Scientist: A helical phenylalanine sits among the hydrophobic and acidic side chains of a site on our target, a HigA family addiction module antidote protein from Photobacterium. What suits a nanobody to this surface?

The target sequence is: MKNKPVAVGIILKEEFLEPMGITIVMLSEAMGVHRNTVSAIVNGKNINVTQAVLLASALGTSSEFWLNLQHNVDLWNARKMFEEVSKNIQAFDVNSLISNGYQ

The starting nanobody is: EVQLLESGGGLVQPGGSLRLSCAASGFPFEVFFMSWVRQAPGKGPEWVSGINDNDGSTYYARSVKGRFTISRDNSKNTLYLQMNSLRAEDTAVYYCARAPELPYALNIDNGMRYRGQGTLVTVSS

Predicted structure:
């Protein structure tokens, strides 16, 4: 993904909550979580694996659907973070390390 | 911002062919089920065809099966509809539509929520 991907919660709202008339309270009860958890997701917080499974179970999708959406966000964030983190970390010379084992 | 831009419509004779394209942006195209929906003048919308994400499973309305072929190119964020053996009853505005997964993707209301402006196909002698 080259551009910043939409947050999972935006897709949740647009494709599920709004068209089906599902409220945050209804979804939180179906998932067995506090409504603040669902509200945070809708407002753009990252989801974890447990939340992806709960969303899938409540909404009748695959877990992969939610995980793939979040994965796009994670990849974009990782690319951004890598640019900054790499400035301060000296990478191992992996080719040198591997070659020494075969001399 | 979600954008879906259909193109490739036009005037064609019965038995002819057209290829429709849809350029998508503003969402992770490769994650979504993509559909074509059409609306003939004075009629309600009709789901035409759909294609799942990267696994390539394809689905067709009975009225177009065997004549139309849906495809996608996730590297170009583009959805296609190859229409062969066109008939007068295929005359309609064709819309590209985004949907989450089956069974949600087959709901016509979902197809009309997130769609482009459409491209007109006219099949006439």

Colleague: Every binding verdict here comes from a computed assessment of the interface, and the structures too are predicted rather than measured. Numbering runs sequentially along each chain, without an antibody scheme. Each candidate is compared with the baseline, the best design so far.

Scientist: Could E101S, in the binder's CDR3 loop, weaken the interaction?

Colleague: The starting design has no reliable pose, so its contacts, including those of E101, are unknown. Weakening is unlikely; predicted binding stays similar. Serine removes a negative charge, but the pose remains unsettled and the baseline stands.

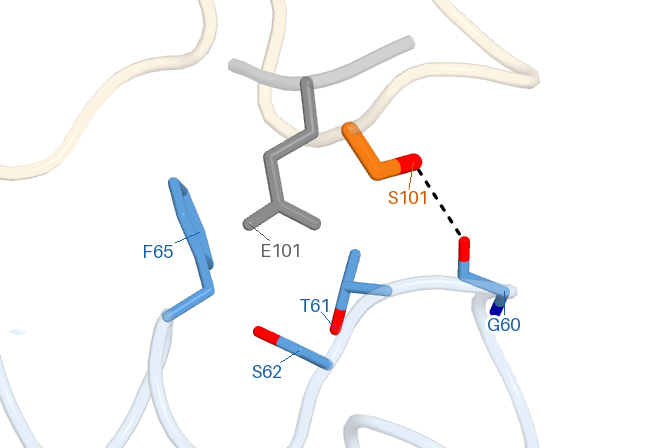
E101S is shown with the old side chain gray, the new one orange, and target G60, T61, S62 and F65 blue. In every panel, a dashed line is a polar contact in that particular model; a bond that most other predictions lack is treated as absent in the text.

Scientist: Will the target be bound less tightly after Y104D, also in CDR3?

Colleague: Yes, less tightly, by prediction. An aromatic ring gives way to a short acid, but there are no dependable contacts to explain the loss.

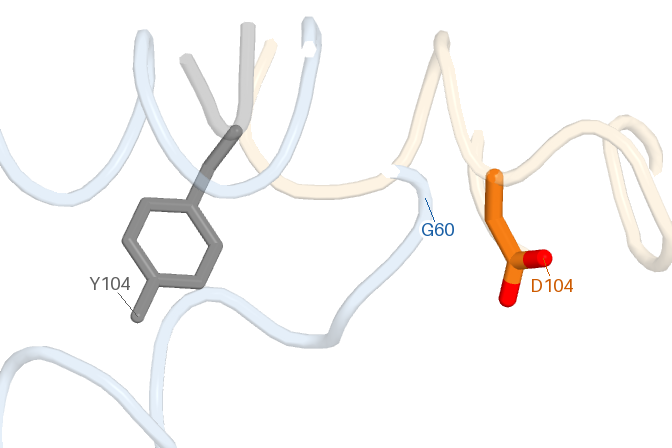
Y104D is shown near target G60, with the old binder laid onto the new pose.

Scientist: Estimate whether F27I in CDR1, together with Y104W, improves, impairs or maintains binding.

Colleague: The pair likely impairs modelled binding. The placement is still uncertain, and neither swap can be blamed alone.

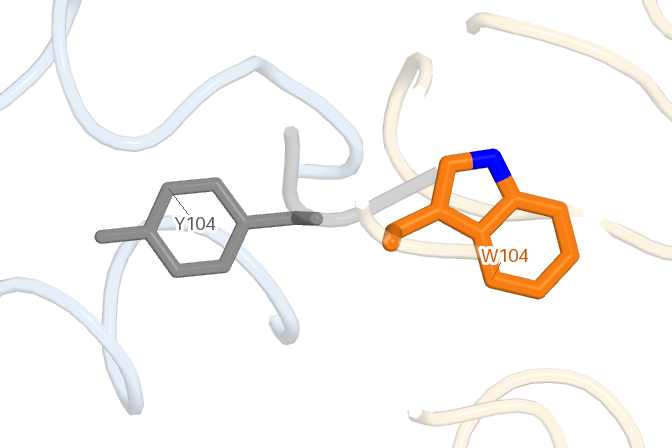
Y104W is shown with the old binder laid onto the new pose and no target residue close enough to draw.

Scientist: Could E101G with Y104I weaken the interaction?

Colleague: Yes, it is predicted to. Glycine adds flexibility and isoleucine removes a ring, but without a trustworthy pose the cause stays open.

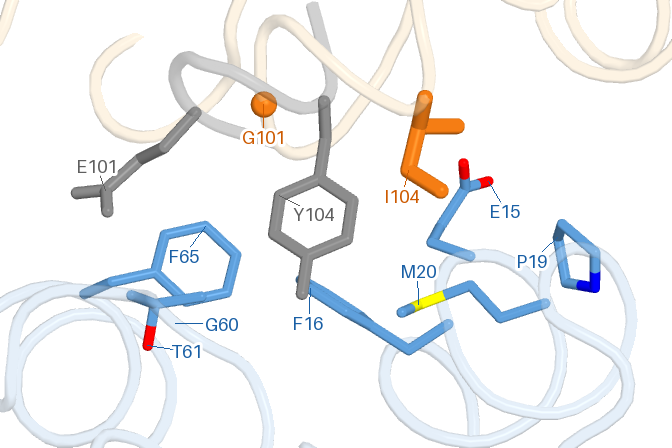
E101G and Y104I are shown with target residues including F16, M20, T61 and F65.

Scientist: Will the target be held less tightly after Y114K in CDR3?

Colleague: No, about equally tightly in the prediction. The binder still finds no clear placement, and the swap is not kept.

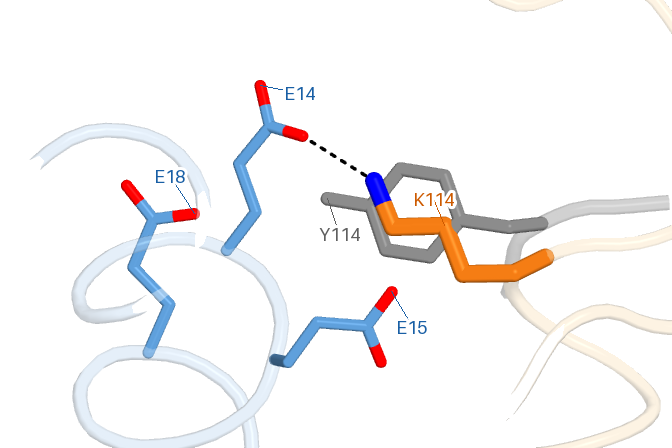
Y114K is shown with target E14, E15 and E18.

Scientist: What is your estimate for E101V?

Colleague: It likely impairs computed binding. Valine is branched and nonpolar, but the structure is too uncertain to show whether that matters.

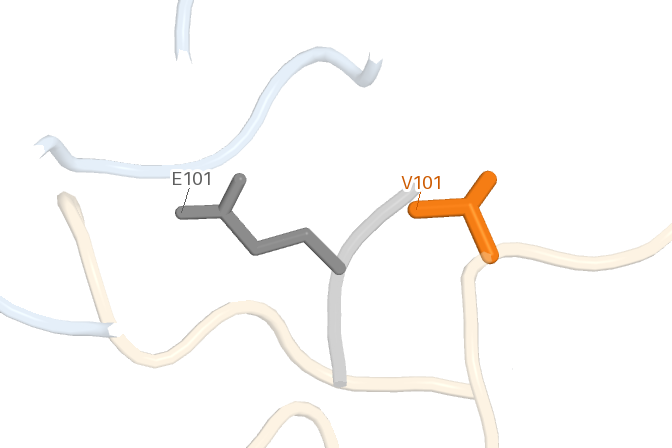
E101V is shown with the old binder laid onto the new pose and no target residue in drawing range.

Scientist: Could E101L weaken the interaction?

Colleague: Yes, weaker binding is predicted, again without a settled pose. Since serine is tolerated while valine and leucine lose ground, this position may prefer a polar side chain.

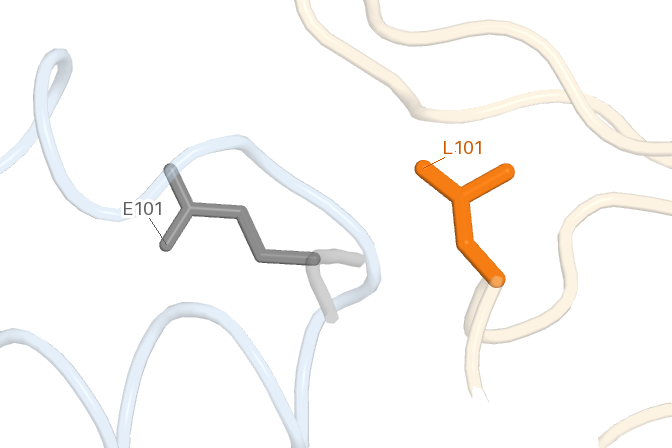
E101L is shown with the old binder overlaid on the new pose and no target residue nearby.

Scientist: Will the target be bound less tightly after P103R in CDR3, where the proline's contacts are unknown?

Colleague: No, it is predicted to be bound more tightly, and this becomes the baseline. A credible pose appears, with binder R103 against target G60. Glycine leaves its backbone accessible, which may suit a long polar side chain, though releasing proline's constraint on the loop could also help.

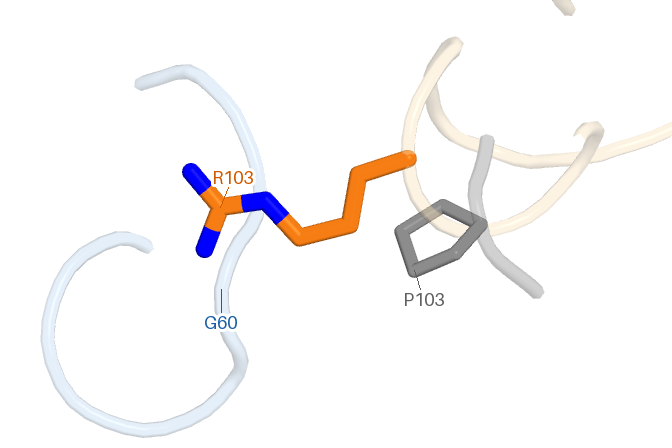
P103R is shown with target G60.

Scientist: Estimate the effect of V31H with R103L.

Colleague: Binder V31, in CDR1, nestles against target F65, N68 and L69, while binder R103 meets target G60. The pair likely impairs predicted binding severely, and the pose becomes unreliable. Histidine may fit poorly in valine's largely nonpolar niche, or leucine may be a poor partner for exposed backbone; the effects cannot be separated.

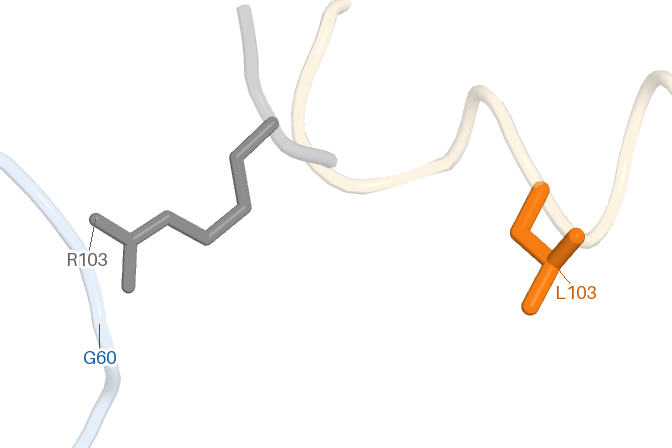
R103L is shown near target G60, with the variant laid onto the earlier design's pose.

Scientist: Could F32Y in CDR1 weaken the interaction?

Colleague: Binder F32 rests against target I11 and F65. Weakening is unlikely; the swap should strengthen modelled binding, and it joins the baseline. Y32 keeps the contact with target F65 and trades I11 for E15, which it both touches and hydrogen bonds. The added hydroxyl probably suits a spot where hydrophobic surface borders an acid.

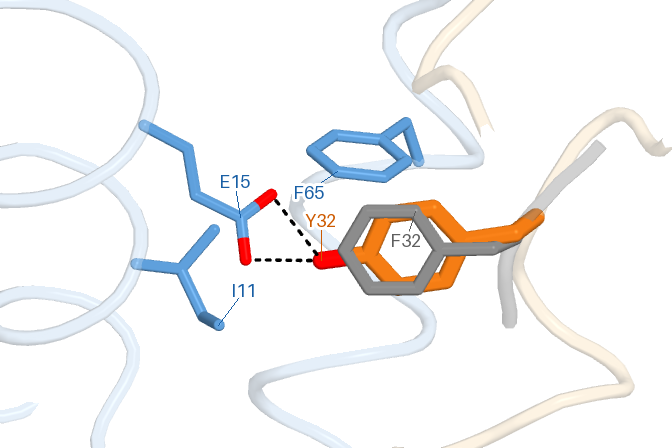
F32Y is shown with target I11, E15 and F65.

Scientist: Will the target be bound less tightly after N54T in CDR2?

Colleague: Binder N54 only grazes target N68, and the prediction is no, about equally tightly. Threonine makes no lasting contact, so there is probably little to lose in this baseline. N54 stays.

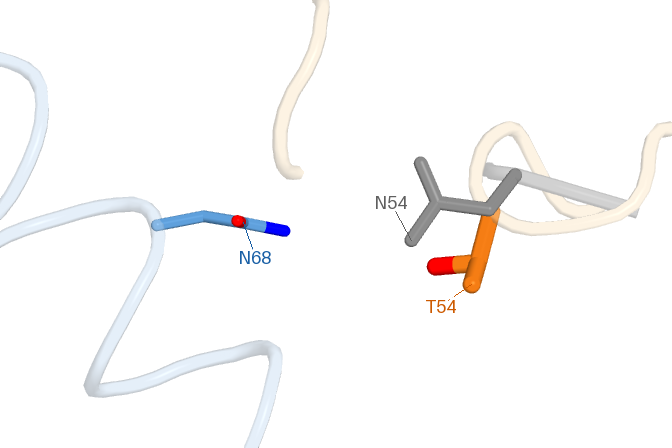
N54T is shown with target N68.

Scientist: Does E101D improve, impair or maintain binding?

Colleague: Binder E101 now lies against target T61. The swap likely improves predicted binding and is carried forward. D101 keeps that contact and adds a hydrogen bond to the backbone of target S62. Binder P100 gains contact with target T61, and binder Y104 with target L59 and T61, although binder Y32 loses its packing against target E15. Aspartate is one carbon shorter, which may position the carboxylate better and let the loop settle closer.

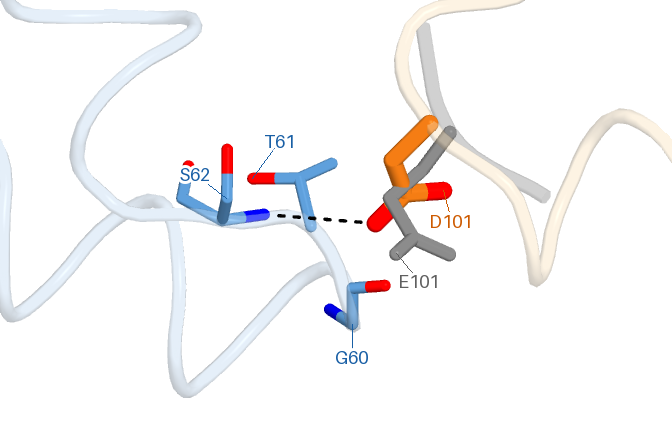
E101D is shown with target G60, T61 and S62.

Scientist: Could P100L with D101W weaken the interaction?

Colleague: Binder P100 sits against target F16, T61 and F65, while binder D101 touches target T61 and bonds to the S62 backbone. Yes, a large weakening is expected, and no dependable pose remains. Two bulkier side chains may crowd a close fit, and the carboxylate is gone too.

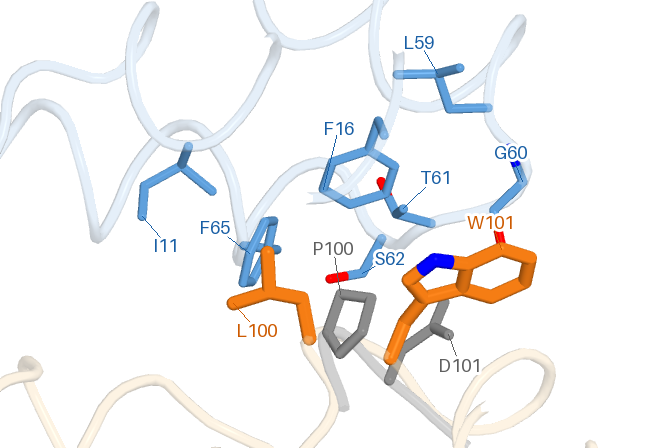
P100L and D101W are shown near target F16, T61, S62 and F65, with the variant laid onto the earlier design's pose.

Scientist: Will the target be held less tightly after D101S with Y104R?

Colleague: Binder D101 has those same contacts, and binder Y104 lies against target F16, L59 and T61, hydrogen bonding to the L59 backbone. Yes, far less tightly, by prediction, and the placement turns uncertain. Arginine may suit that hydrophobic patch poorly. Serine could contribute too, since its earlier neutral result is against glutamate in a design with no settled pose.

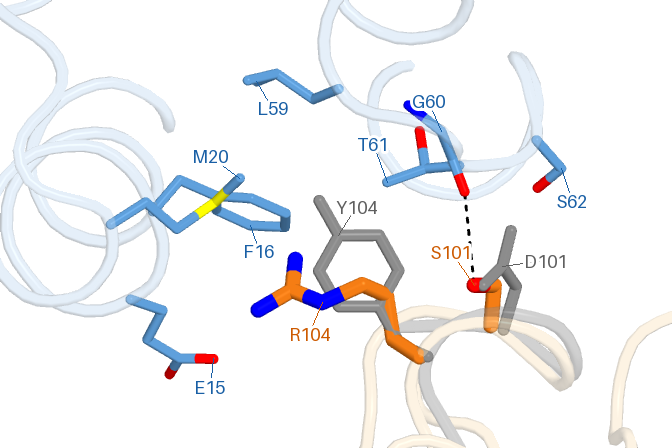
D101S and Y104R are shown with target residues including F16, M20, L59 and S62.

Scientist: Estimate the effect of N54Y with R98Y.

Colleague: In this baseline binder N54 hydrogen bonds to target N68, and binder R98, in CDR3, forms a salt bridge with target E15. The pair likely impairs computed binding greatly. Y54 has no stable contact and Y98 only brushes target E15, although binder R103 gains a hydrogen bond to the backbone of target G60. Losing the two polar links is a plausible cause, with each one's share unknown.

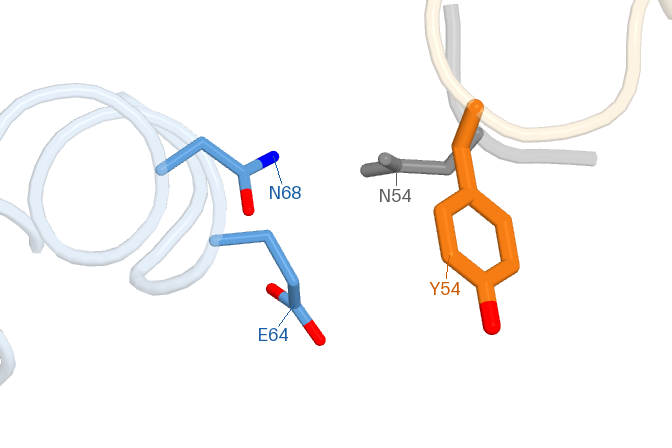
N54Y is shown with target E64 and N68.

Scientist: Could D53P in CDR2, with I108P in CDR3, weaken the interaction?

Colleague: Binder D53 just skims target N68, and binder I108 has no persistent contact. Weakening is unlikely; predicted binding strengthens, and both swaps enter the baseline. Neither proline holds onto the target. However, binder N54 gains contact with target E64, and binder R103 gains hydrogen bonds to the backbone of target G60 and T61, while binder Y104 loses contact with target T61. The benefit may come through loop shape, and neither proline can take sole credit.

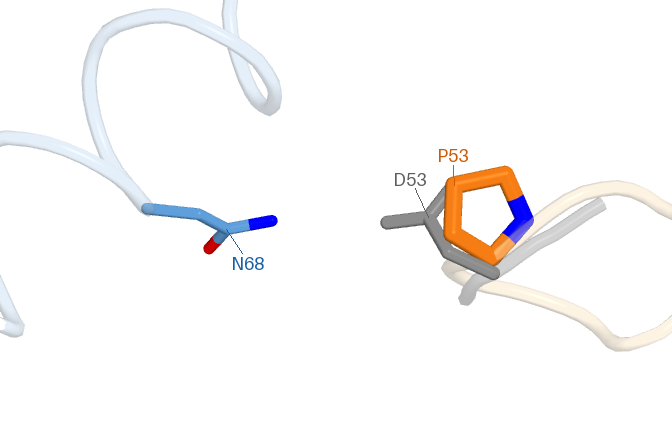
D53P is shown with target N68.

Scientist: Will the target be bound less tightly after P28Q in CDR1?

Colleague: Binder P28 leans on target V6. No, modelled binding is about equally tight. Q28 instead touches and hydrogen bonds to target N72, and binder R113 picks up target P19. The gains seem to offset the lost nonpolar contact, so P28 stays.

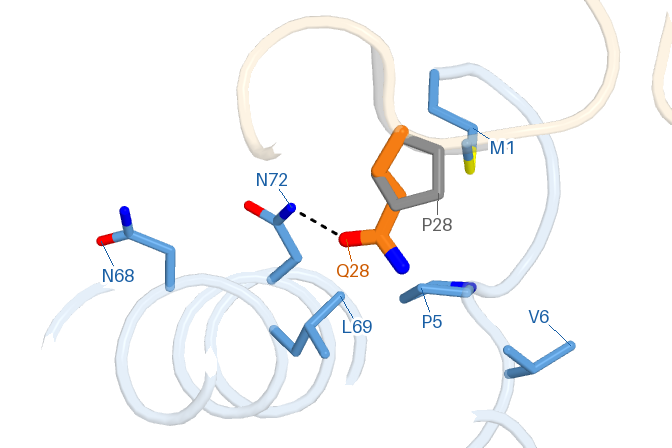
P28Q is shown with target residues including V6, L69 and N72.

Scientist: What is your estimate for P108L?

Colleague: Binder P108 has no regular partner on the target, and the swap likely maintains predicted binding. Leucine finds no partner either, so the baseline is unchanged. Proline seems dispensable here, which hints that D53P matters more in the earlier pair, without proving it.

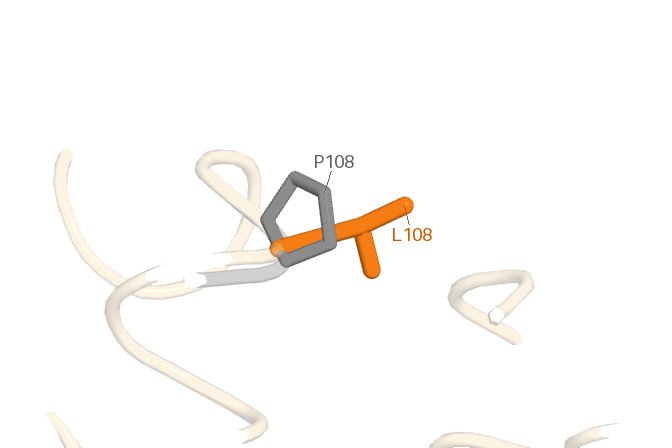
P108L is shown with no target residue close enough to draw.

Scientist: Could P100I weaken the interaction?

Colleague: Binder P100 fits against target F16, T61 and F65. Yes, a large weakening is predicted, and the pose is no longer reliable. Isoleucine is nonpolar too, so proline's compact ring or its backbone constraint probably matters. That also fits the loss with the pair containing P100L.

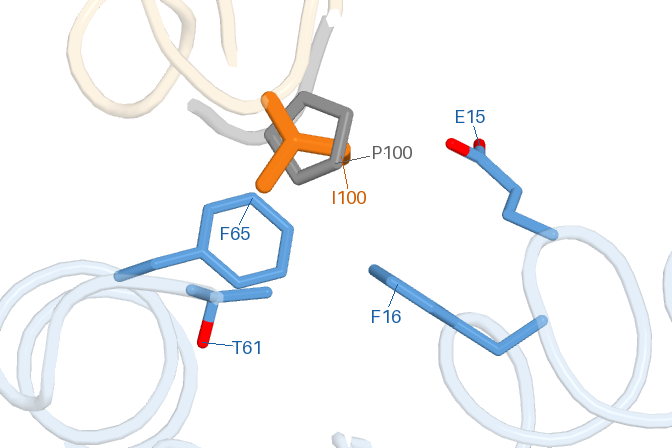
P100I is shown with target E15, F16, T61 and F65.

Scientist: Which candidate ranks highest overall?

Colleague: The one carrying F32Y, D53P, E101D, P103R and I108P. Its predicted binding is far better than the start's, and its interface is modelled with confidence.

Its sequence is: EVQLLESGGGLVQPGGSLRLSCAASGFPFEVYFMSWVRQAPGKGPEWVSGINPNDGSTYYARSVKGRFTISRDNSKNTLYLQMNSLRAEDTAVYYCARAPDLRYALNPDNGMRYRGQGTLVTVSS

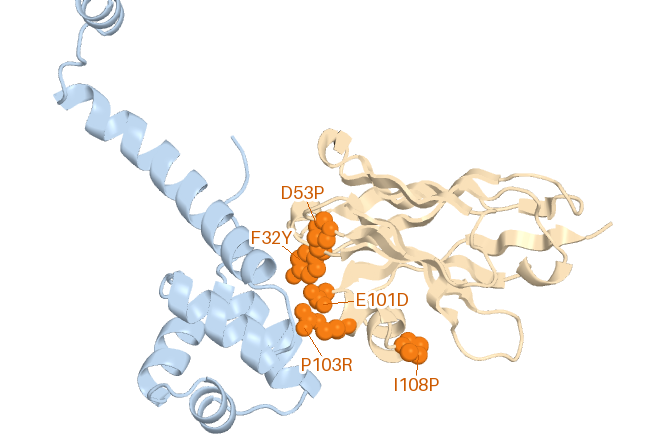
The whole final complex is shown with the target pale blue, the binder pale orange, and side chains that differ from the start as orange spheres.

Scientist: What does this target want from a binder?

Colleague: The predictions favor close nonpolar packing on its helices. Binder P100 supplies a compact ring against target F16, T61 and F65, and binder V31 a small hydrophobic group against target F65, N68 and L69. Binder Y104 covers target F16, M20 and L59 while hydrogen bonding to the L59 backbone.

They also favor polar partners for the target's loop backbone: a short acid at binder 101 for target S62, and arginine at binder 103 for target G60 and T61. Target E15 takes a salt bridge from binder R98 and a hydrogen bond from binder Y32. Further along, binder N54 bonds to target N68 and binder E30 to target N72, though no swap tests E30.

Binder positions 28 and 108 tolerate the alternatives tried, while proline at 53 may help indirectly. The predictions discourage larger aliphatic residues at 100, hydrophobic residues at 101, and replacing the tyrosine at 104. They also argue for keeping binder V31 and R98, although that evidence comes only from paired swaps.